Refining a minibinder against a bacterial SCP domain

The binder covered a largely helical surface of the bacterial SCP orthologue domain-containing protein from Actinomycetes, where a patch of alanine, valine and leucine side chains is bordered by charged residues. All structures and binding outcomes here were predicted from models of the complex, and none was measured.

Target sequence: MRDAVRVLLGALADLAPGRSVEVRVPPYGAIQCVAGPRHTRGTPPNVIETDPRTWIDLATGRSSWADAVNSGRVRASGNRADLTPYLPLAGRTPTAGAAGEA

Starting binder, 87 residues: DEEEDERLIRKIRRYARDFIRFLREIRQNGDDEDNSVVVIVLINLLYRYIALAEERGYTVSNYIFFVKGDGDVAALVPLRIRKIKAQ

A model of the two together, with the target as the first chain:
């Protein structure tokens, strides 16, 4: 579970590089992501916090962002704390065909 | 530009390494639904980033080969990434 959480957080950071949103999945990790203005002047930071199971389900498409927020499994604060555009991380998750010369 | 390319190549190598690690976990500990779906995510991202590297003038060999997605796992061949100088 730890490795899955950390790998998927890294993938989010790669897909949506930036420092406007922090995503926390204690106890295994946290990253910053999403392009946009930096947090300034003591405005509330954009923070998303969830548990490892919920994060894996969101990242892989087993759970929707809306359901996770509505059920309290995700705590999101700040105006930009919405990962809907980036989830699931692969978008479509088809059965992989030959990536190269197969 | 040169730093961008290095970041891209490190990303590809990291995803390949993580893919191999998750495959090894599945073989050692049996089928794990979390590990299987993480493998699918890594494959899709690897394919995307390999294509980007090729657009930027790199050759990527030892492609990722998959047999099937439903419980079958293909071997990942280590990637070789080289830049081709334009002549």
């Amino acid at each position: 579970m730890r490795d899955a959480v950390r790998v998927l957080l890294g993938a989010l950071a790669d897909l949506a590089p930036g420092r406007s949103v922090e995503v926390r999945v204690p106890p295994y990790g946290a990253i910053q992501c999403v392009a946009g203005p930096r947090h300034t002047r003591g405005t509330p930071p954009n923070v998303i916090e969830t548990d490892p199971r919920t994060w894996i389900d969101l990242a892989t498409g087993r759970s929707s962002w809306a359901d996770a927020v509505n059920s309290g499994r995700v705590r999101a604060s700040g105006n930009r704390a919405d990962l809907t555009p980036y989830l699931p991380l692969a978008g479509r998750t088809p059965t992989a065909g030959a990536a190269g010369e197969a | 530009d040169e730093e961008e390319d290095e970041r891209l190549i490190r990303k590809i190598r990291r995803y390949a390494r993580d893919f191999i690690r998750f495959l090894r976990e599945i073989r050692q500990n049996g089928d794990d639904e979390d590990n299987s779906v993480v493998v699918i995510v890594l494959i899709n991202l690897l394919y995307r980033y390999i294509a980007l590297a090729e657009e930027r003038g790199y050759t990527v060999s030892n492609y990722i080969f998959f047999v099937k997605g439903d419980g079958d796992v293909a071997a990942l061949v280590p990637l070789r990434i080289r830049k081709i100088k334009a002549q």

The binder's second helix laid Val38, Val41 and Leu42 across target Ala4, Val7, Leu8, Thr60 and Leu89, while its first helix reached target Asp3 and Asp14. Each candidate was made from the working design, the best one up to that point.

The first candidate changed Asn35 to Lys and Leu52 to Ile, both in the second helix and neither in steady contact with the target. In this binder, the pair boosted predicted binding and was kept. Neither new residue made steady contact, although binder Asp34 now rested against target Ile56. The contacts offered no direct explanation.

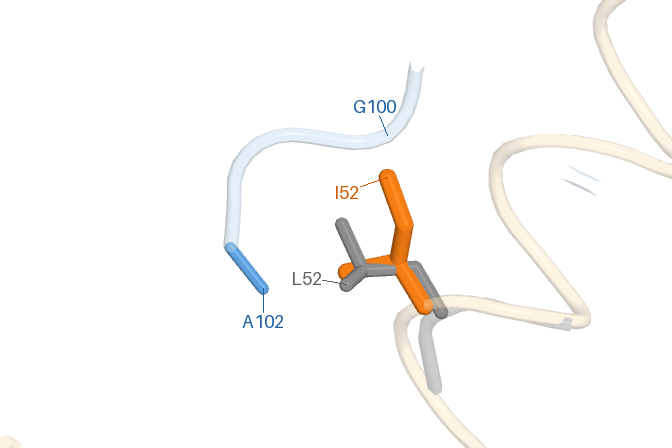
Leu52 (gray) to Ile (orange), with the old binder laid onto the new pose and target Gly100 and Ala102 in blue. Each close-up shows one of several predicted models, with close polar atoms joined by dashes; only those that persist from model to model count as bonds in the text.

Next came Arg21 to Ile, Glu33 to His and Leu42 to Ile. Arg21 had formed a salt bridge with target Asp3, the Glu33 backbone had hydrogen-bonded to target Arg62, and Leu42 had touched target Val7. With these mutations, predicted affinity fell. His33 and Ile42 kept their partners but Ile21 had none, so the lost salt bridge was a plausible cause, though not an isolated one.

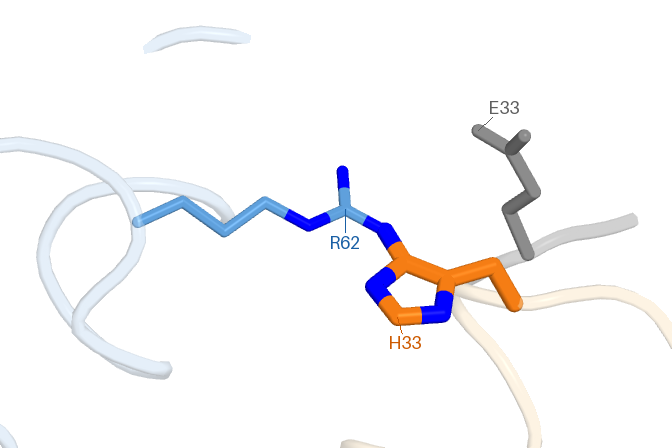
Glu33 to His, beside target Arg62.

Lys11 to Ile altered a first-helix residue lying against target Asp14. The computed result was a gain over the working design, and the mutation was carried forward. Ile11 still met Asp14, whose backbone gained a hydrogen bond from binder Arg7, and binder Val38 and Arg48 reached target Val7 and Pro94, respectively. The lysine had supplied packing without a salt bridge, a job the less flexible isoleucine may have done better.

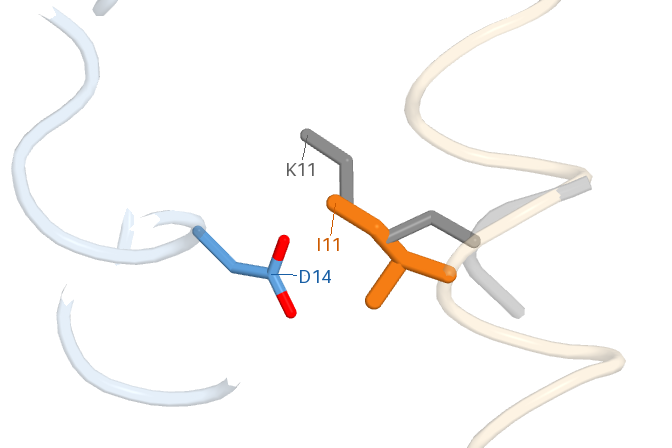
Lys11 to Ile, beside target Asp14.

Asp34 to Glu, Val38 to Ala and Leu42 to Lys followed in the second helix. Asp34 had paired with target Arg53, while the other two together covered target Ala4, Val7 and Leu8. These mutations sharply reduced predicted binding, and the binder could no longer be placed reliably. Shrinking one hydrophobic side chain and putting a charge beside it probably spoiled the fit to that nonpolar patch.

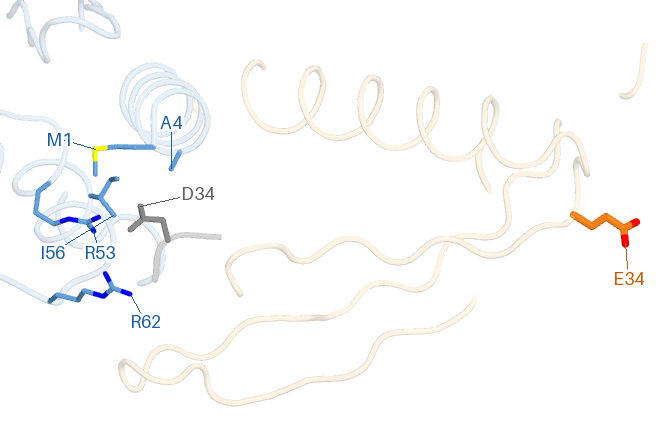
Asp34 to Glu, laid onto the earlier pose, with target Arg53, Ile56 and Arg62.

Another candidate combined Glu33 to Ser, at a position grazing target Arg62, with Val38 to Met, over target Ala4, Val7 and Leu8. When the binder carried both, its modelled affinity dropped. Ser33 made no steady contact and Met38 missed Leu8. Compact, branched valine may have suited the patch better, although the serine could also have contributed.

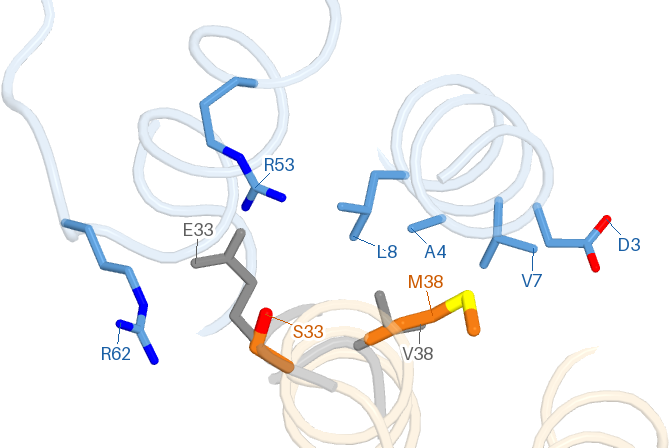
Val38 to Met and Glu33 to Ser, with target Ala4, Val7, Leu8 and Arg62.

Phe19 to Ile, Val37 to Ala and Arg48 to Lys came together. Phe19 had no steady partner, Val37 touched target Thr60, and Arg48 lay against target Pro94 while hydrogen-bonding to the target's Arg92 backbone. Predicted binding showed a gain, and this became the working design. Ala37 retained Thr60, which binder Val41 also reached. Lys48 kept the arginine's contacts and added a hydrogen bond to the backbone of target Ala90. Its amino group may have fitted well between the loop's carbonyls, but the credit belonged to the three mutations jointly.

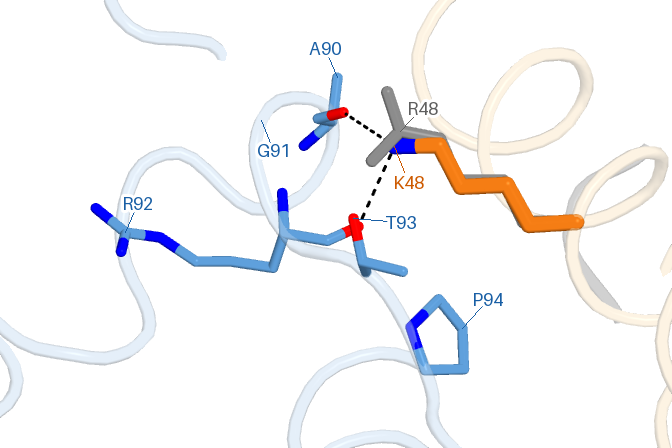
Arg48 to Lys, with the target stretch from Ala90 to Pro94.

Ala86 to Asn changed a loop residue near the binder's C-terminus that had no steady target contact. It did not appreciably alter predicted binding and was not kept. The asparagine likewise stayed clear of the interface.

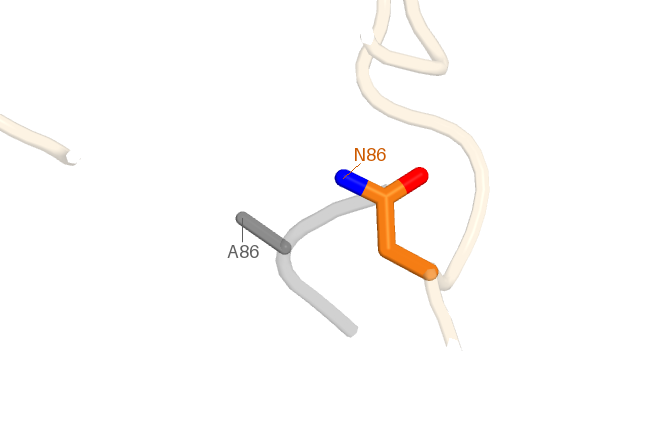
Ala86 to Asn, with the old binder laid onto the new pose and no target residue close enough to draw.

Tyr49 to Arg replaced a second-helix ring resting on target Pro94. With arginine there, expected affinity held steady, and the tyrosine stayed. Arg49 hydrogen-bonded to the backbone of target Asp14 instead, while binder Tyr15 lost target Ala11, so gains and losses may have cancelled.

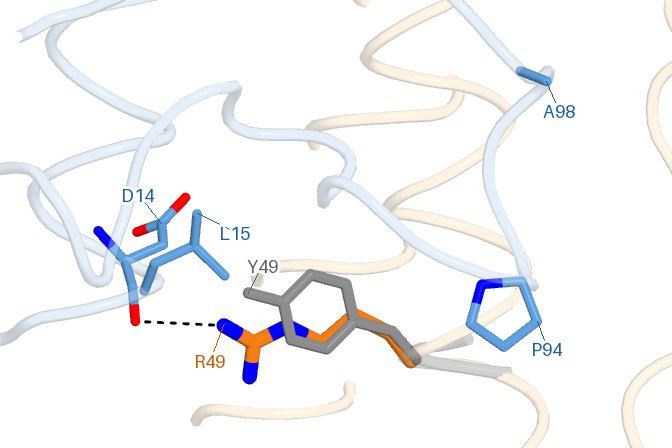
Tyr49 to Arg, with target Asp14, Leu15 and Pro94.

The next candidate carried Glu4 to Asp, Val41 to Leu and Ile52 to Leu. Glu4 had touched target Gly97; Val41, target Leu8, Thr60 and Leu89; and Ile52, target Pro94 through Ala96. The computed result was parity with the working design, which was retained. Leu41 added target Ala90, and Asp4 picked up target Ala96 as Leu52 released it. Binder Asn44 and Leu45 lost contacts, suggesting that extra bulk at 41 merely redistributed the packing.

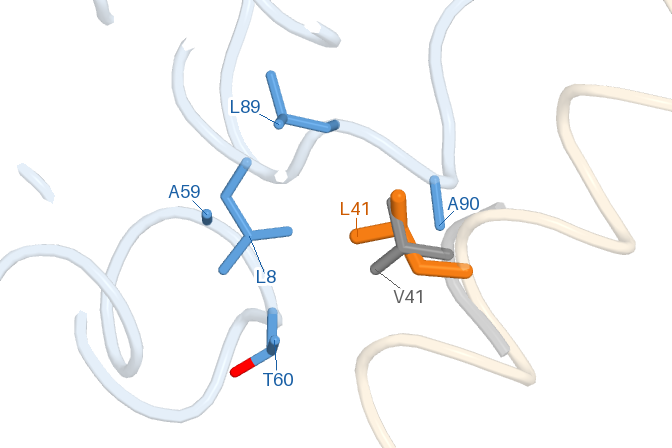
Val41 to Leu, with target Leu8, Thr60, Leu89 and Ala90.

Asp18 to Leu changed a first-helix residue that only brushed target Val7. In this binder, it left predicted binding about the same and was set aside. Leu18 settled against Val7, but binder Ile52 lost target Ala96, perhaps offsetting any benefit.

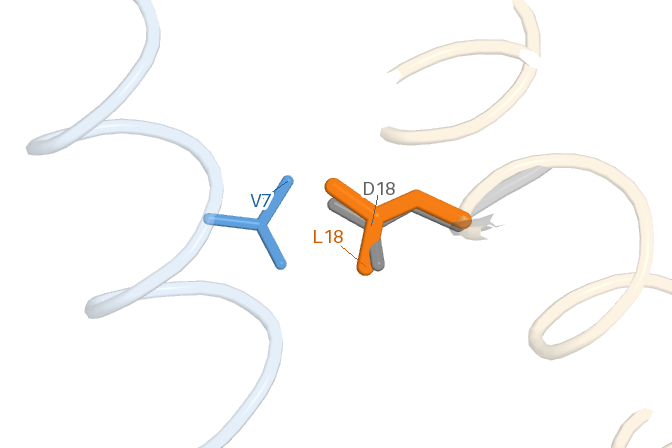
Asp18 to Leu, beside target Val7.

Leu42 to Asp changed the second-helix residue that also lay against target Val7. With this single mutation, predicted affinity fell steeply, and no dependable pose emerged. The likely reason was the cost of stripping water from a carboxylate against a nonpolar surface, consistent with the earlier candidate containing Lys42.

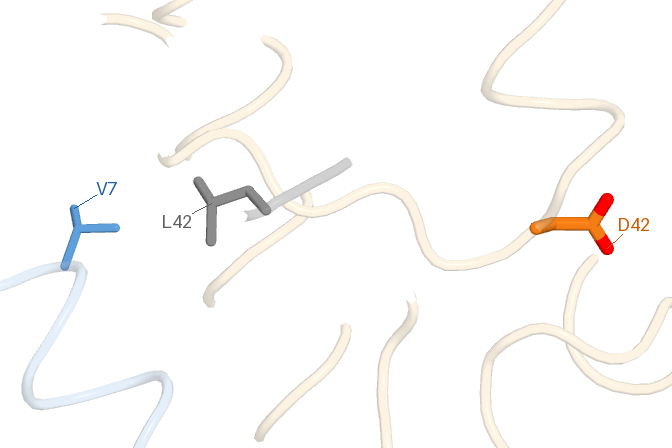
Leu42 to Asp, laid onto the earlier pose, beside target Val7.

Glu4 to Asp, Arg7 to Lys and Glu33 to Asp each preserved charge. The original residues had contacted, on the target, Gly97, the Asp14 backbone and Pro17, and Arg62, respectively. Modelled binding came out level with the working design, which stood. Asp4 and Asp33 kept their contacts, whereas Lys7 only skimmed target Ala99 and Gly100, suggesting that the arginine's interactions were dispensable.

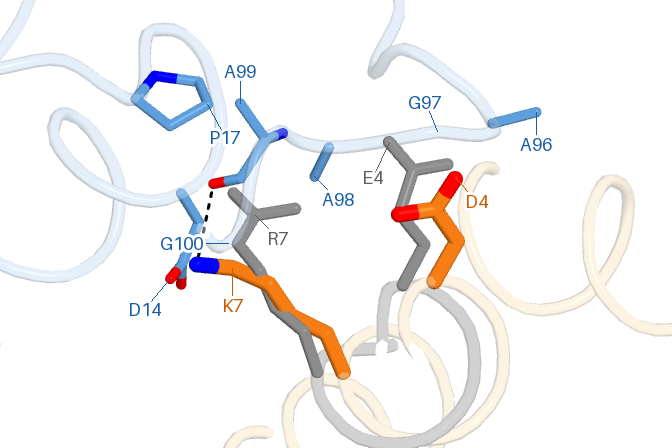
Arg7 to Lys and Glu4 to Asp, with target Asp14, Pro17 and Ala96 through Gly100.

Leu45 to Pro and Arg56 to Asn both lay in the second helix, where Leu45 had met target Leu89 and Arg56 had grazed target Ala96 and Gly97. Together they reduced predicted binding. Pro45 made only glancing contacts, Asn56 had no steady partner, and binder Lys48 lost its hydrogen bonds to the target backbone. Proline lacks the amide hydrogen a helix relies on and probably disturbed this stretch.

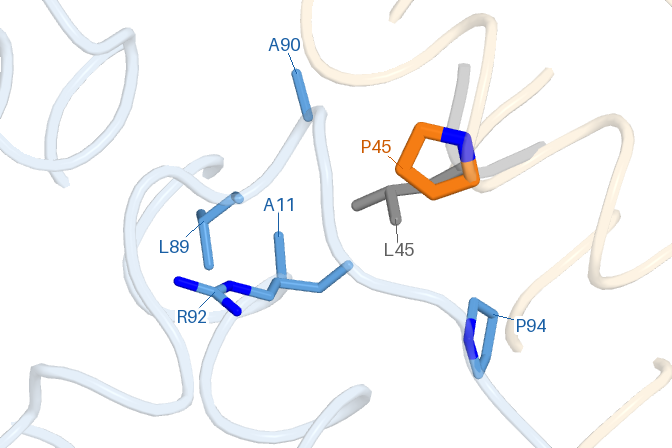
Leu45 to Pro, with target Ala11, Leu89, Ala90 and Pro94.

Asp18 to Leu returned alongside Leu46 to Ser, the former position at the edge of target Val7 and the latter without steady contact. With both, computed affinity held steady, and neither was adopted. Leu18 again leaned on Val7, and binder Ile52 again lost target Ala96.

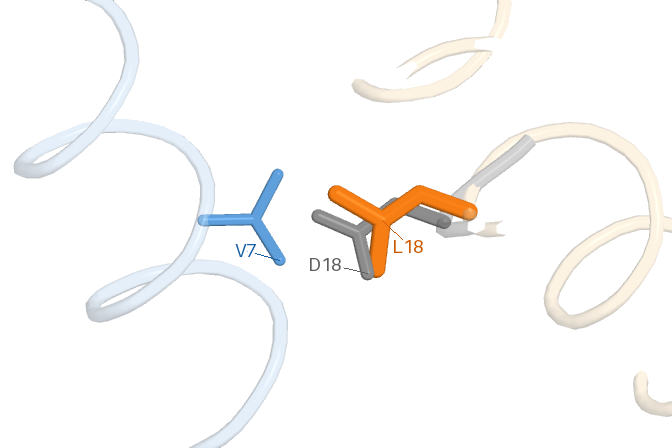
Asp18 to Leu, with target Val7.

Arg7 to Asp, Tyr15 to Glu and Glu25 to Gln changed the first helix. Arg7 had contacted target Asp14 and Pro17, Tyr15 had covered target Ala11 and hydrogen-bonded to Asp14, and Glu25 had sat near the like-charged target Asp3. The predicted result was a loss relative to the working design. Asp7 made no steady contact, and Glu15 put a negative charge beside Asp14. Repulsion and lost packing probably outweighed any relief from the neutral Gln25.

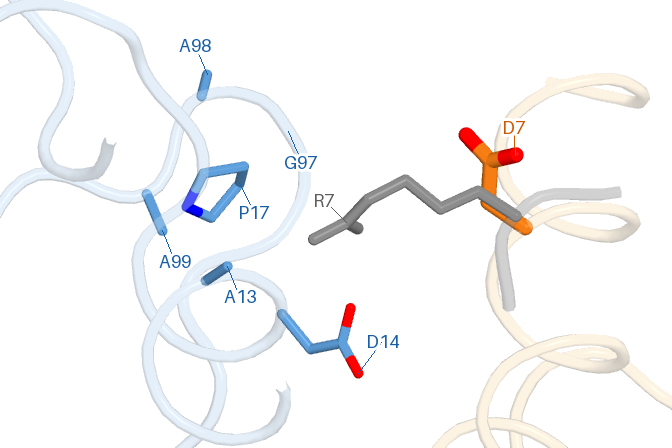
Arg7 to Asp, with target Ala13, Asp14 and Pro17.

Tyr49 to Arg, at the position over target Pro94, was then paired with Ala75 to Pro, in a strand away from steady target contact. The pair did not noticeably alter predicted binding and was not kept. Arg49 now reached both Pro94 and the target's Asp14 backbone, but binder Tyr15 again lost target Ala11, apparently another even trade.

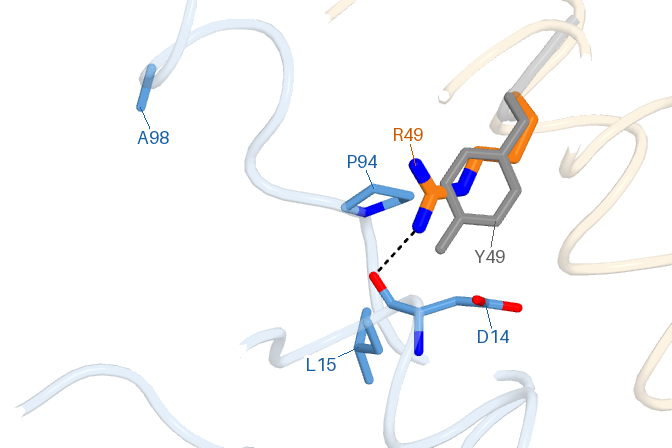
Tyr49 to Arg, with target Asp14, Leu15, Pro94 and Ala98.

The best design therefore carried Lys11 to Ile, Phe19 to Ile, Asn35 to Lys, Val37 to Ala, Arg48 to Lys and Leu52 to Ile, and was predicted to bind far better than the start.

Its sequence: DEEEDERLIRIIRRYARDIIRFLREIRQNGDDEDKSAVVIVLINLLYKYIAIAEERGYTVSNYIFFVKGDGDVAALVPLRIRKIKAQ

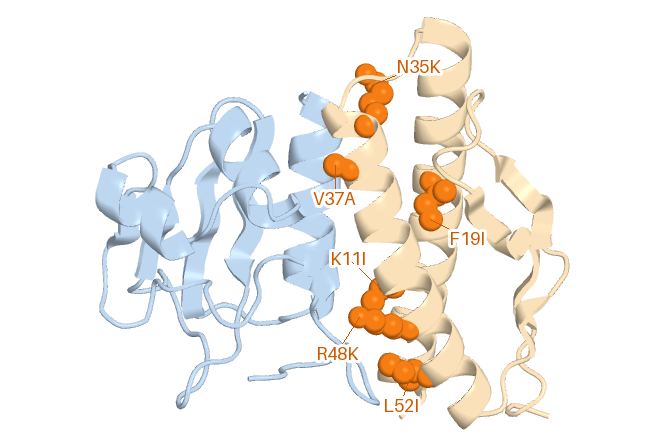
The final complex, with the target pale blue, the binder pale orange and side chains differing from the start as orange spheres.

Overall, the predictions favored a hydrophobic centre over target Ala4, Val7, Leu8 and Leu89, supplied by binder Phe22, Val38, Leu42, Leu45 and valine or leucine at 41. Around it, the best model paired binder Arg21 with target Asp3 and binder Asp34 with target Arg53 and Arg62. Binder Ile11, Arg14 and Tyr15 surrounded target Asp14, with isoleucine at 11 the only improvement shown in isolation. Along the target loop from Ala90 to Ala96, binder Lys48 donated hydrogen bonds to the backbone while Tyr49 and Ile52 provided packing.

The predictions argued most clearly against charge at binder position 42. Less certainly, because the mutations came in groups, they disfavored resizing Val38, removing Arg21, putting proline in the second helix or placing acidic side chains near target Asp14. New contacts from binder positions 18 and 49 were tolerated but brought no predicted gain.